# Side-chain changes in a minibinder against the YecR-like lipoprotein

The target is the YecR-like lipoprotein of Enterobacteriaceae.

Target sequence: MRKSLLALVASTLLLSGCAVQKQLVPTGGSKADGTVKMSYSFGMFESPKVNVQQGAQAAAQRCAAWGYSGAEPFGGYTSVCSQPSSSGCMETMVTMEYQCTGDLKK

Starting binder sequence: QHYYYSDAAEREAAELILRRVKEGATGDVERNIRLARLRFRSPGFRERYPELAALLTREAIAEIVRRGVPLERRNPGTKEEMIRLFRRVLKKYQ

Structure prediction before any mutation:
């Protein structure tokens, strides 16, 4: 009973990963192109939960500071291995791109 | 590598038209056409690629996406050849 329970719990933890809340941070963009790049990263055994509303609000605030009206997600996302190892990728970085909307104020 | 700058212009336009508009993860094709048009109208894009920016209206982007025009012919491609290709495709919808 205890050996089966411990094996089941250990297997579940290894397969599922741990849910981890992630904040999106600005990592790039261009006022001239009206683009904002927002990124987060997670480890090999993390199951990231991304705060999409926080990311959208941060992108819109950056666009507004440049003189645009808002921001919308555009171009999907990209992921890259930011920390490779012999056992696989230790850390993955995901970048989401936003298009600033509205005309740029003069 | 005398074609590198022409290939960069072709790659940026093709990426926005074919990958981001048609295959974008966040929203429908019509929304992504609108957002691509905003990118092509941006001061940055117009400064870098003024002839492409003039050609890539909302209707033109929609037609290019609908046709799935291959834009990977970069080796013979000069900037002029790529512009002529877009003009040929778009002329059918004038």
């Amino acid at each position: 009973m205890r050996k089966s329970l411990l094996a089941l719990v250990a297997s579940t933890l290894l397969l599922s990963g741990c849910a981890v809340q992630k904040q999106l941070v600005p990592t790039g963009g261009s006022k001239a192109d009206g683009t904002v790049k927002m990124s987060y990263s997670f480890g090999m055994f993390e199951s990231p939960k991304v705060n999409v509303q926080q990311g959208a609000q941060a992108a819109a605030q950056r666009c507004a500071a440049w003189g645009y009206s808002g921001a919308e997600p555009f171009g999907g996302y990209t992921s890259v291995c930011s920390q490779p190892s012999s056992s696989g990728c230790m850390e993955t970085m995901v970048t989401m791109e936003y298009q600033c909307t509205g005309d740029l104020k003069k | 590598q005398h074609y590198y700058y022409s290939d960069a212009a072709e790659r940026e336009a093709a990426e926005l038209i074919l990958r981001r508009v048609k295959e974008g993860a966040t929203g429908d094709v019509e929304r992504n056409i609108r957002l691509a048009r905003l990118r092509f109208r941006s001061p940055g894009f117009r400064e870098r690629y003024p002839e492409l920016a003039a050609l890539l209206t909302r209707e033109a982007i929609a037609e290019i996406v609908r046709r799935g025009v291959p834009l990977e012919r970069r080796n013979p491609g000069t900037k002029e050849e790529m512009i002529r290709l877009f003009r040929r495709v778009l002329k059918k919808y004038q």

All structures and effects described here come from comparing computed models of the complex, and none has been measured.

## 1. R37E + N75G

Binder residues R37, in helix 2, and N75, in a loop, make no consistent contact with the target. Changing them together is expected to enhance affinity. Neither new residue reaches the target, although binder E23 gains a hydrogen bond to the backbone of target G76 and binder L35 loses contact with target E72. Any benefit is probably indirect. This mutant becomes the parent sequence, on which further changes are made.

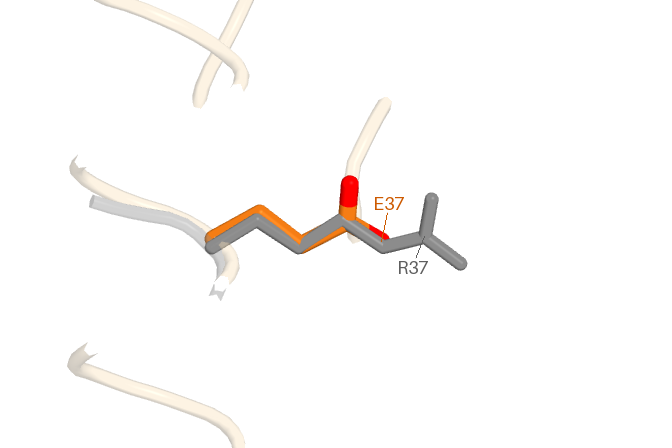
The R37E change, with no target residue near enough to draw; in close-ups, old side chains are gray, new ones orange and target residues blue. Dashes in these pictures mark polar contacts in a single prediction; the discussion ignores those that don't recur across predictions.

## 2. G44D + R48H

In binder helix 3, G44 forms a backbone-to-backbone hydrogen bond with target A32, and R48 forms a salt bridge with target D33. Predicted affinity is much lower for this mutant, and no reliable binding arrangement emerges. Aspartate would bring negative charge near D33, while histidine is shorter than arginine and mostly uncharged. Either could disturb the hold on this target loop.

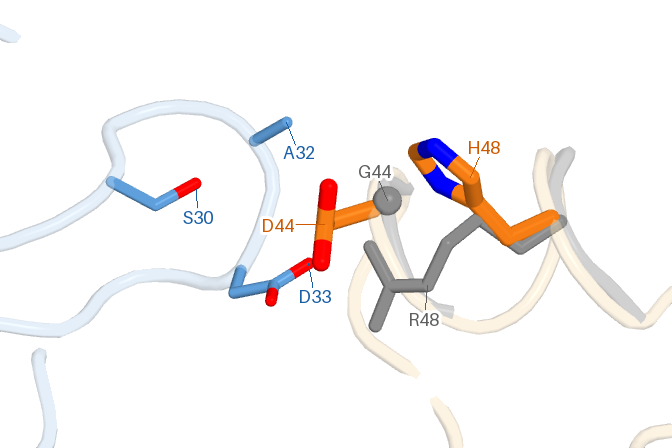
G44D + R48H superimposed on the parent complex, beside target S30, A32 and D33.

## 3. L38Q + F40L

Both positions lie in binder helix 2, where L38 rests against target Q99 and F40 has no lasting target contact. The mutant has higher predicted affinity.

Q38 lies along target Q99, C100 and T101 and hydrogen-bonds to the backbone of G102. Binder L35 also regains target E72, and binder R39 settles against target Q99. Glutamine plausibly suits this polar strand because its amide can bond to exposed backbone, which leucine's side chain cannot do. A contribution from F40L remains possible, though L40 makes no consistent contact. Both changes join the parent sequence.

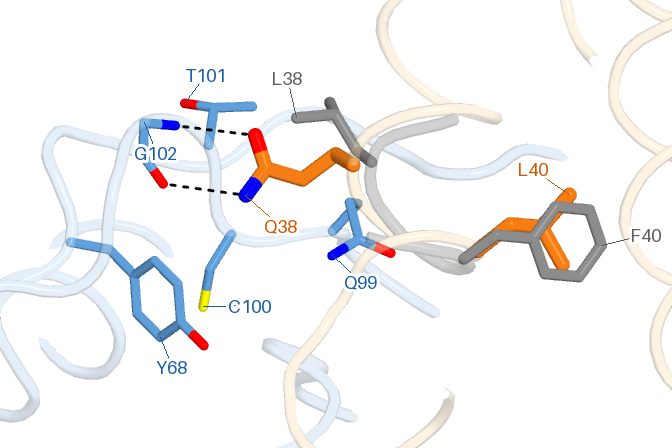
L38Q + F40L, with target Y68 and Q99 through G102.

## 4. R19K + G44S

In the parent sequence, R19 of binder helix 1 touches target F74, hydrogen-bonds to the backbone of G75 and pairs with E97. Binder G44 bonds to the backbone of target A32. These changes are expected to reduce affinity sharply, and the binder's placement becomes uncertain. Lysine keeps the charge but lacks arginine's broad hydrogen-bonding group, and serine may crowd the close approach of the two backbones.

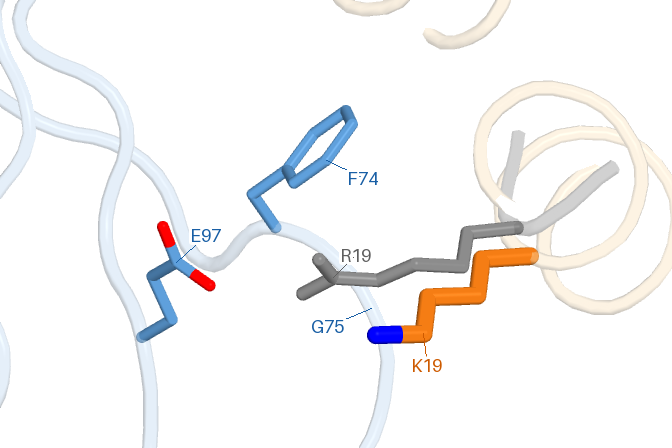
R19K, with target F74, G75 and E97.

## 5. E23P + R31A

Binder E23, in helix 1, now rests against target G75, and R31, in helix 2, forms a salt bridge with target E72. Predicted affinity is lower with the two replaced. Neither P23 nor A31 holds a target contact. The lost charge pair could explain the decline, as could proline's tendency to distort a helix.

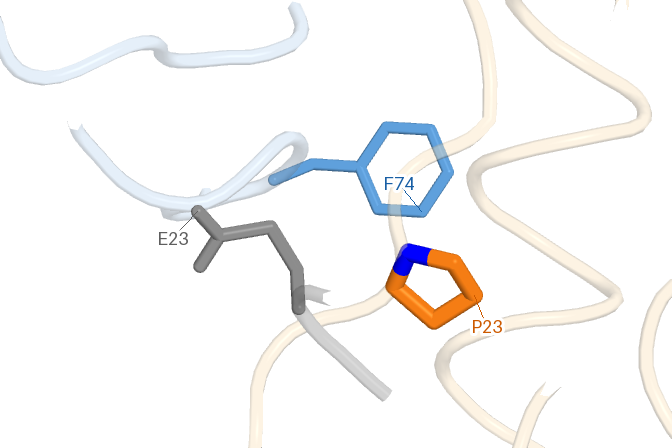
E23P near target F74, with the parent binder superimposed on the mutant's pose.

## 6. L35I + S42N

L35 of binder helix 2 sits against target E72, F74 and Q99, while S42, in the following loop, touches target D33. The result is a large fall in predicted affinity, with no dependable model of the complex. Isoleucine is as hydrophobic as leucine but branches closer to the backbone, so it may fit this site poorly. The larger asparagine could also be at fault.

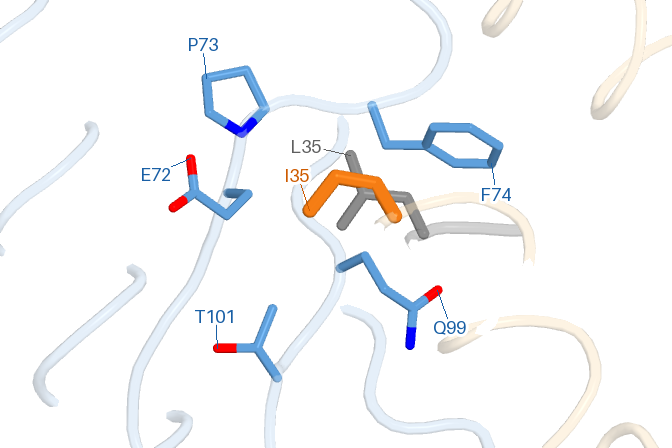
L35I, with target E72, P73, F74, Q99 and T101.

## 7. G44K + R48N

These changes again replace the binder residues that hold target A32 and D33. The pair is expected to reduce affinity greatly, and the binder finds no convincing position. Asparagine cannot reproduce the salt bridge of R48, and lysine at 44 does not appear to compensate. Since both negative and positive residues at 44 accompany a loss, size may matter more there than charge.

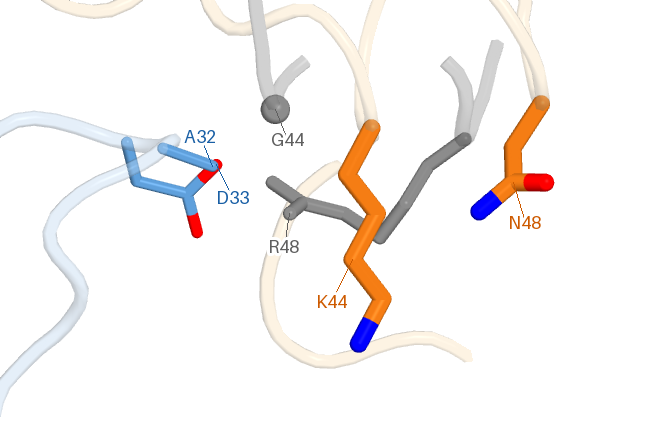
G44K + R48N, with target A32 and D33.

## 8. R19L + L35S

Binder R19 and L35 meet target F74 from different helices, and R19 also bonds to target G75 and E97. Predicted affinity drops steeply, leaving the bound arrangement unresolved. Leucine cannot make arginine's polar bonds, and serine offers little nonpolar surface, so the mutant probably weakens two supports around the same aromatic ring.

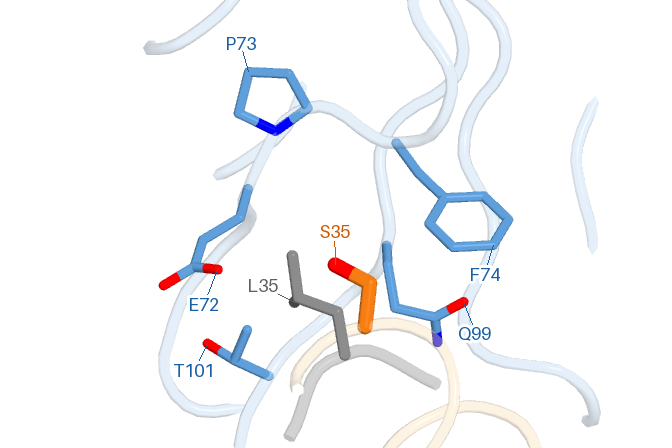
L35S, with target E72, P73, F74, Q99 and T101.

## 9. R20F + R39T

Binder R20, in helix 1, lies against target F74 and hydrogen-bonds to its backbone. R39, in helix 2, touches target T35, F74 and Q99, with a salt bridge to E97 and a hydrogen bond to Q99. This mutant has far lower predicted affinity and cannot be placed with confidence. Phenylalanine has no side-chain hydrogen-bond donor, and threonine is short and neutral, so several polar links are probably lost at once.

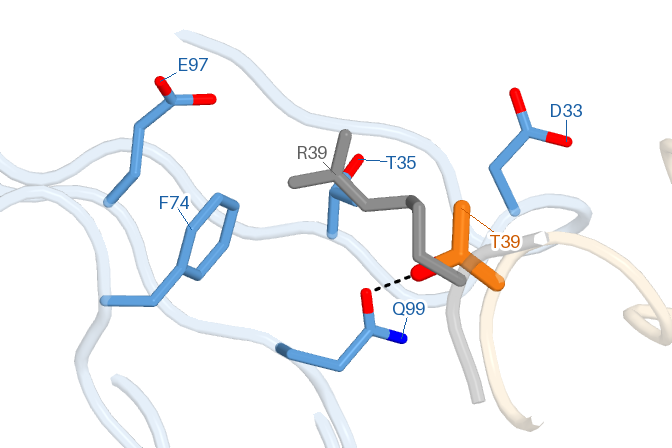
R39T, with target D33, T35, F74, E97 and Q99.

## 10. L35T + G44H

Binder L35 contacts target E72, F74 and Q99, and binder G44 bonds to target A32. Replacing both is expected to reduce affinity substantially. No trustworthy complex results. Threonine shares isoleucine's early branching and is smaller and more polar, while histidine puts a ring where there was no side chain. Either could spoil the fit.

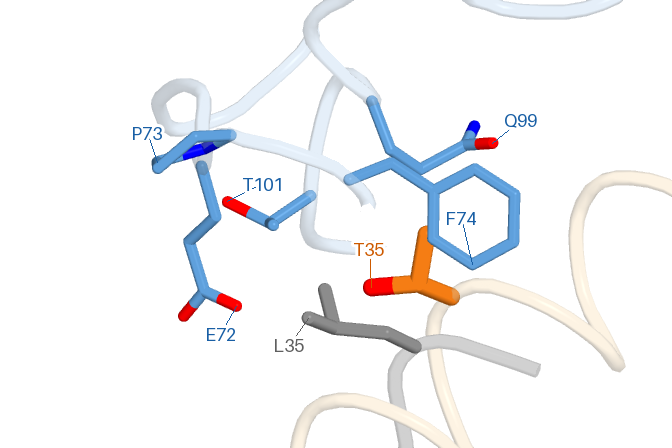
L35T, with target E72, P73, F74, Q99 and T101.

## 11. R19K + Q38R

Binder R19 engages target F74, G75 and E97, and binder Q38 follows the target from Q99 to G102. Predicted affinity is much lower.

K19 still touches F74 but makes neither the G75 hydrogen bond nor the E97 salt bridge. R38 keeps Q99 and T101 but loses C100 and the bond to G102. Positive charge alone thus seems insufficient at 19. Because R19K still allows a defined complex here, G44S probably contributes to the uncertain placement of mutant 4.

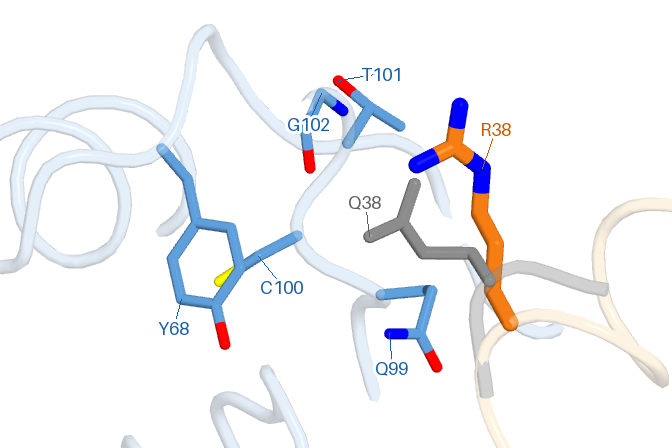
Q38R, with target Y68 and Q99 through G102.

## 12. R19Y + R39W

Binder R19 and R39 both touch target F74 and form salt bridges with target E97. Aromatic replacements are expected to reduce affinity markedly. Y19 makes no consistent contact, and W39 only grazes target D33, T35 and Q99. Binder R20 pairs with E97 instead, giving up its bond to the F74 backbone. Rings appear to be poor substitutes for flexible side chains that combine nonpolar contact with a charged tip.

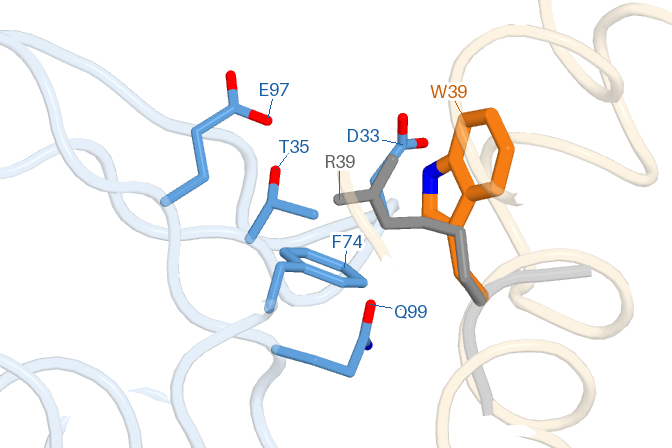
R39W, with target D33, T35, F74, E97 and Q99.

## 13. R20K + S42R

Binder R20 contacts the target at F74, including its backbone, and binder S42 lies against target D33. A large decrease in predicted affinity follows, and the models give no reliable binding position. Lysine may not reproduce the backbone hydrogen bond. Arginine at 42 might be expected to attract D33, but it may be too long for the space that serine occupies.

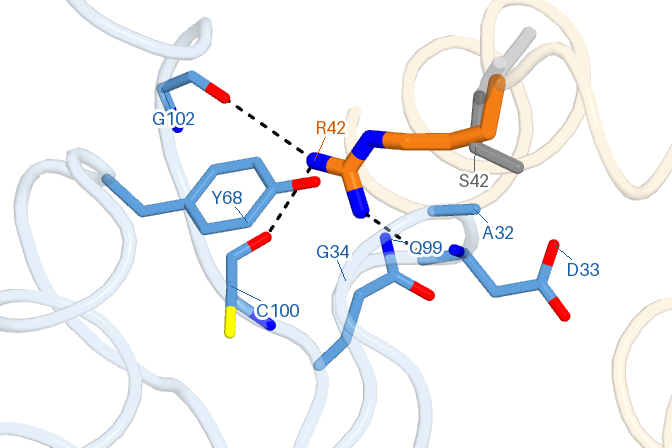
S42R, with target A32, D33, G34, Y68, Q99, C100 and G102.

## 14. N32S + K92R

Binder N32, in helix 2, and K92, in helix 6, have no persistent contact with the target. Together these changes are expected to enhance affinity. S32 and R92 do not engage the target either, so the contacts do not explain the gain. Both changes are carried into the parent sequence.

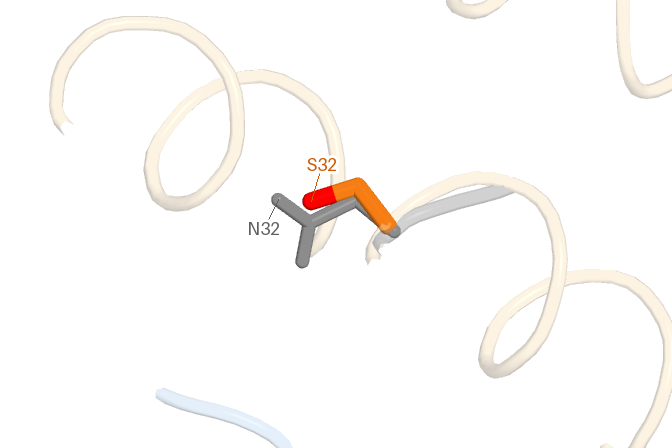
N32S, with no target residue near enough to draw.

## 15. R39E + G44A

Binder R39 pairs with target E97 and touches T35, F74 and Q99, while binder G44 bonds to target A32. Predicted affinity falls greatly, and the binder has no well-defined placement. Glutamate would face the like charge of E97, which could account for the loss. Even alanine's methyl group may crowd position 44, but this mutant cannot separate the two effects.

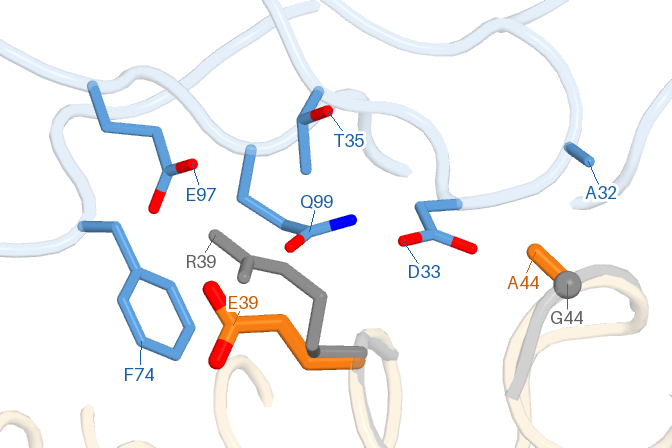
R39E + G44A superimposed on the parent complex, with target A32, D33, T35, F74, E97 and Q99.

## 16. L16N + R19L

L16 and R19, one turn apart in binder helix 1, both touch target F74, and R19 adds bonds to target G75 and E97. The mutant has considerably lower predicted affinity. Neither new residue maintains a contact. Binder R20 gains a salt bridge with target E97, and binder F45 a backbone hydrogen bond to target D33, but these apparently cannot offset the lost cover over F74 and the polar bonds of R19.

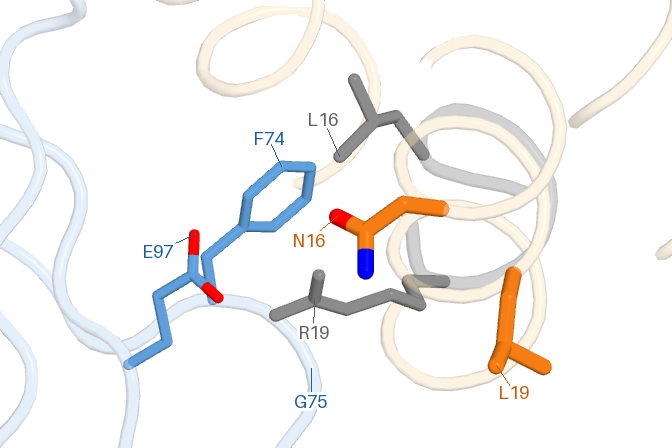
L16N + R19L, with target F74, G75 and E97.

## 17. R20I + S42R

Binder R20 touches target F74 and bonds to its backbone, and binder S42 adjoins target D33. This combination is expected to reduce affinity severely.

I20 retains contact with F74 but not the hydrogen bond. R42 leaves D33, reaching target Y68 and bonding to the backbone of C100 and G102, while binder Q38 loses C100. The long arginine may intrude on the site of Q38, which would also fit mutant 13, although position 20 changes in both. New hydrogen bonds need not mean a better interface.

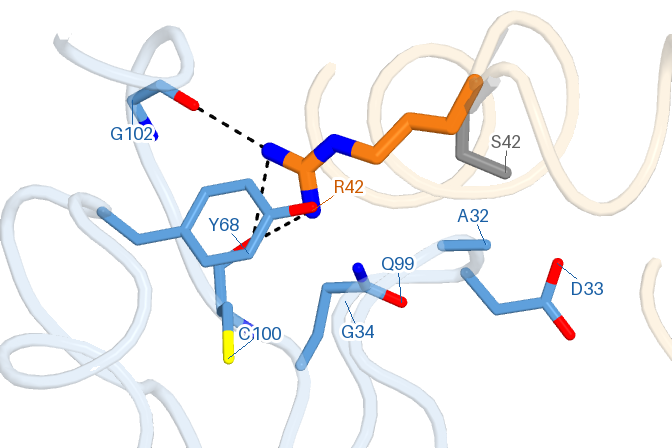
S42R, with target A32, D33, G34, Y68, Q99, C100 and G102.

## 18. R34M + L35F

In binder helix 2, R34 forms a salt bridge with target E72, and L35 lies against E72, F74 and Q99. Predicted affinity is far lower, and no credible bound arrangement is found. Methionine removes the charge pair, and phenylalanine may be too bulky. Taken with the isoleucine, serine and threonine mutants, this suggests that position 35 favors leucine's particular shape.

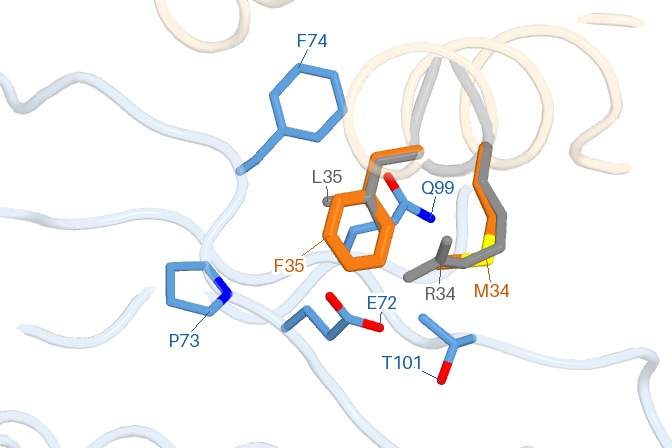
R34M + L35F superimposed on the parent complex, with target E72, P73, F74, Q99 and T101.

## 19. R31L + G44Y

Binder R31 pairs with target E72, and binder G44 bonds to the backbone of target A32. The changes are expected to reduce affinity strongly, and the complex is again poorly defined. Removing R31 in mutant 5 is less costly, which points toward tyrosine obstructing the backbone contact, though the differing substitutions leave this unproven.

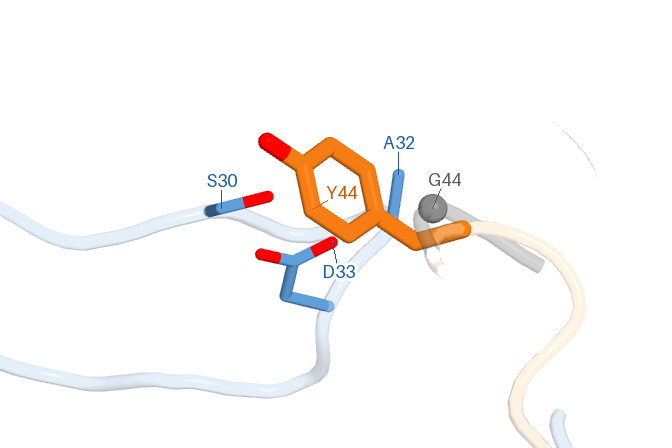
G44Y superimposed on the parent complex, with target S30, A32 and D33.

## The final design and what the target favors

Mutant 14 is the best design overall, carrying N32S + R37E + L38Q + F40L + N75G + K92R. Its interface is modelled with confidence, and its predicted affinity is much higher than that of the starting binder. Of the six new residues, only Q38 consistently touches the target.

Final binder sequence: QHYYYSDAAEREAAELILRRVKEGATGDVERSIRLAEQRLRSPGFRERYPELAALLTREAIAEIVRRGVPLERRGPGTKEEMIRLFRRVLKRYQ

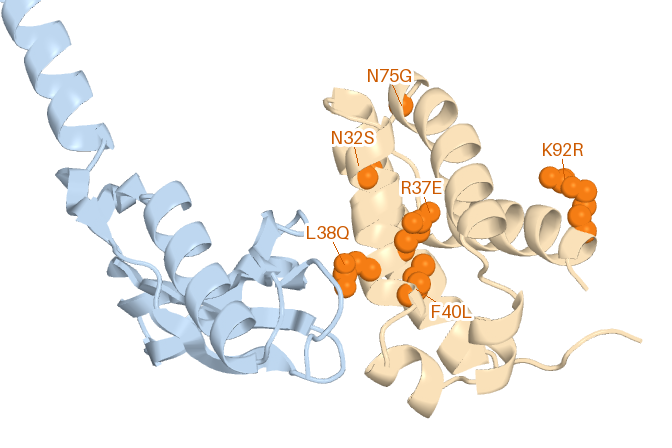
The final complex, with the target pale blue, the binder pale orange and side chains that differ from the start as orange spheres.

Because every mutant carries two changes, the preferences of individual positions are inferences. The predictions favor surrounding target F74 with leucines at binder positions 16 and 35 and arginines at 19, 20 and 39. These arginines also supply polar bonds: R19 and R39 to target E97, R39 to Q99, and R19 and R20 to the backbone at G75 and F74. Binder E23 adds contact with target G75.

Around this center, the models favor arginines at binder 31 and 34 opposite target E72, and glutamine at 38 along the target stretch from Q99 to G102. At the target loop containing A32 and D33, they favor a small serine at binder 42, glycine at 44 for close backbone approach, and arginine at 48 for the salt bridge.

The predictions argue against adding a side chain at binder 44, reshaping L35, enlarging residues 38 or 42, or placing negative charge opposite target E97. They also disfavor replacing the central arginines, whether with nonpolar residues or, at 19 and 20, with lysine. The gains in predicted affinity all come from mutants that leave these anchoring residues in place and alter the edge of the interface or positions outside it.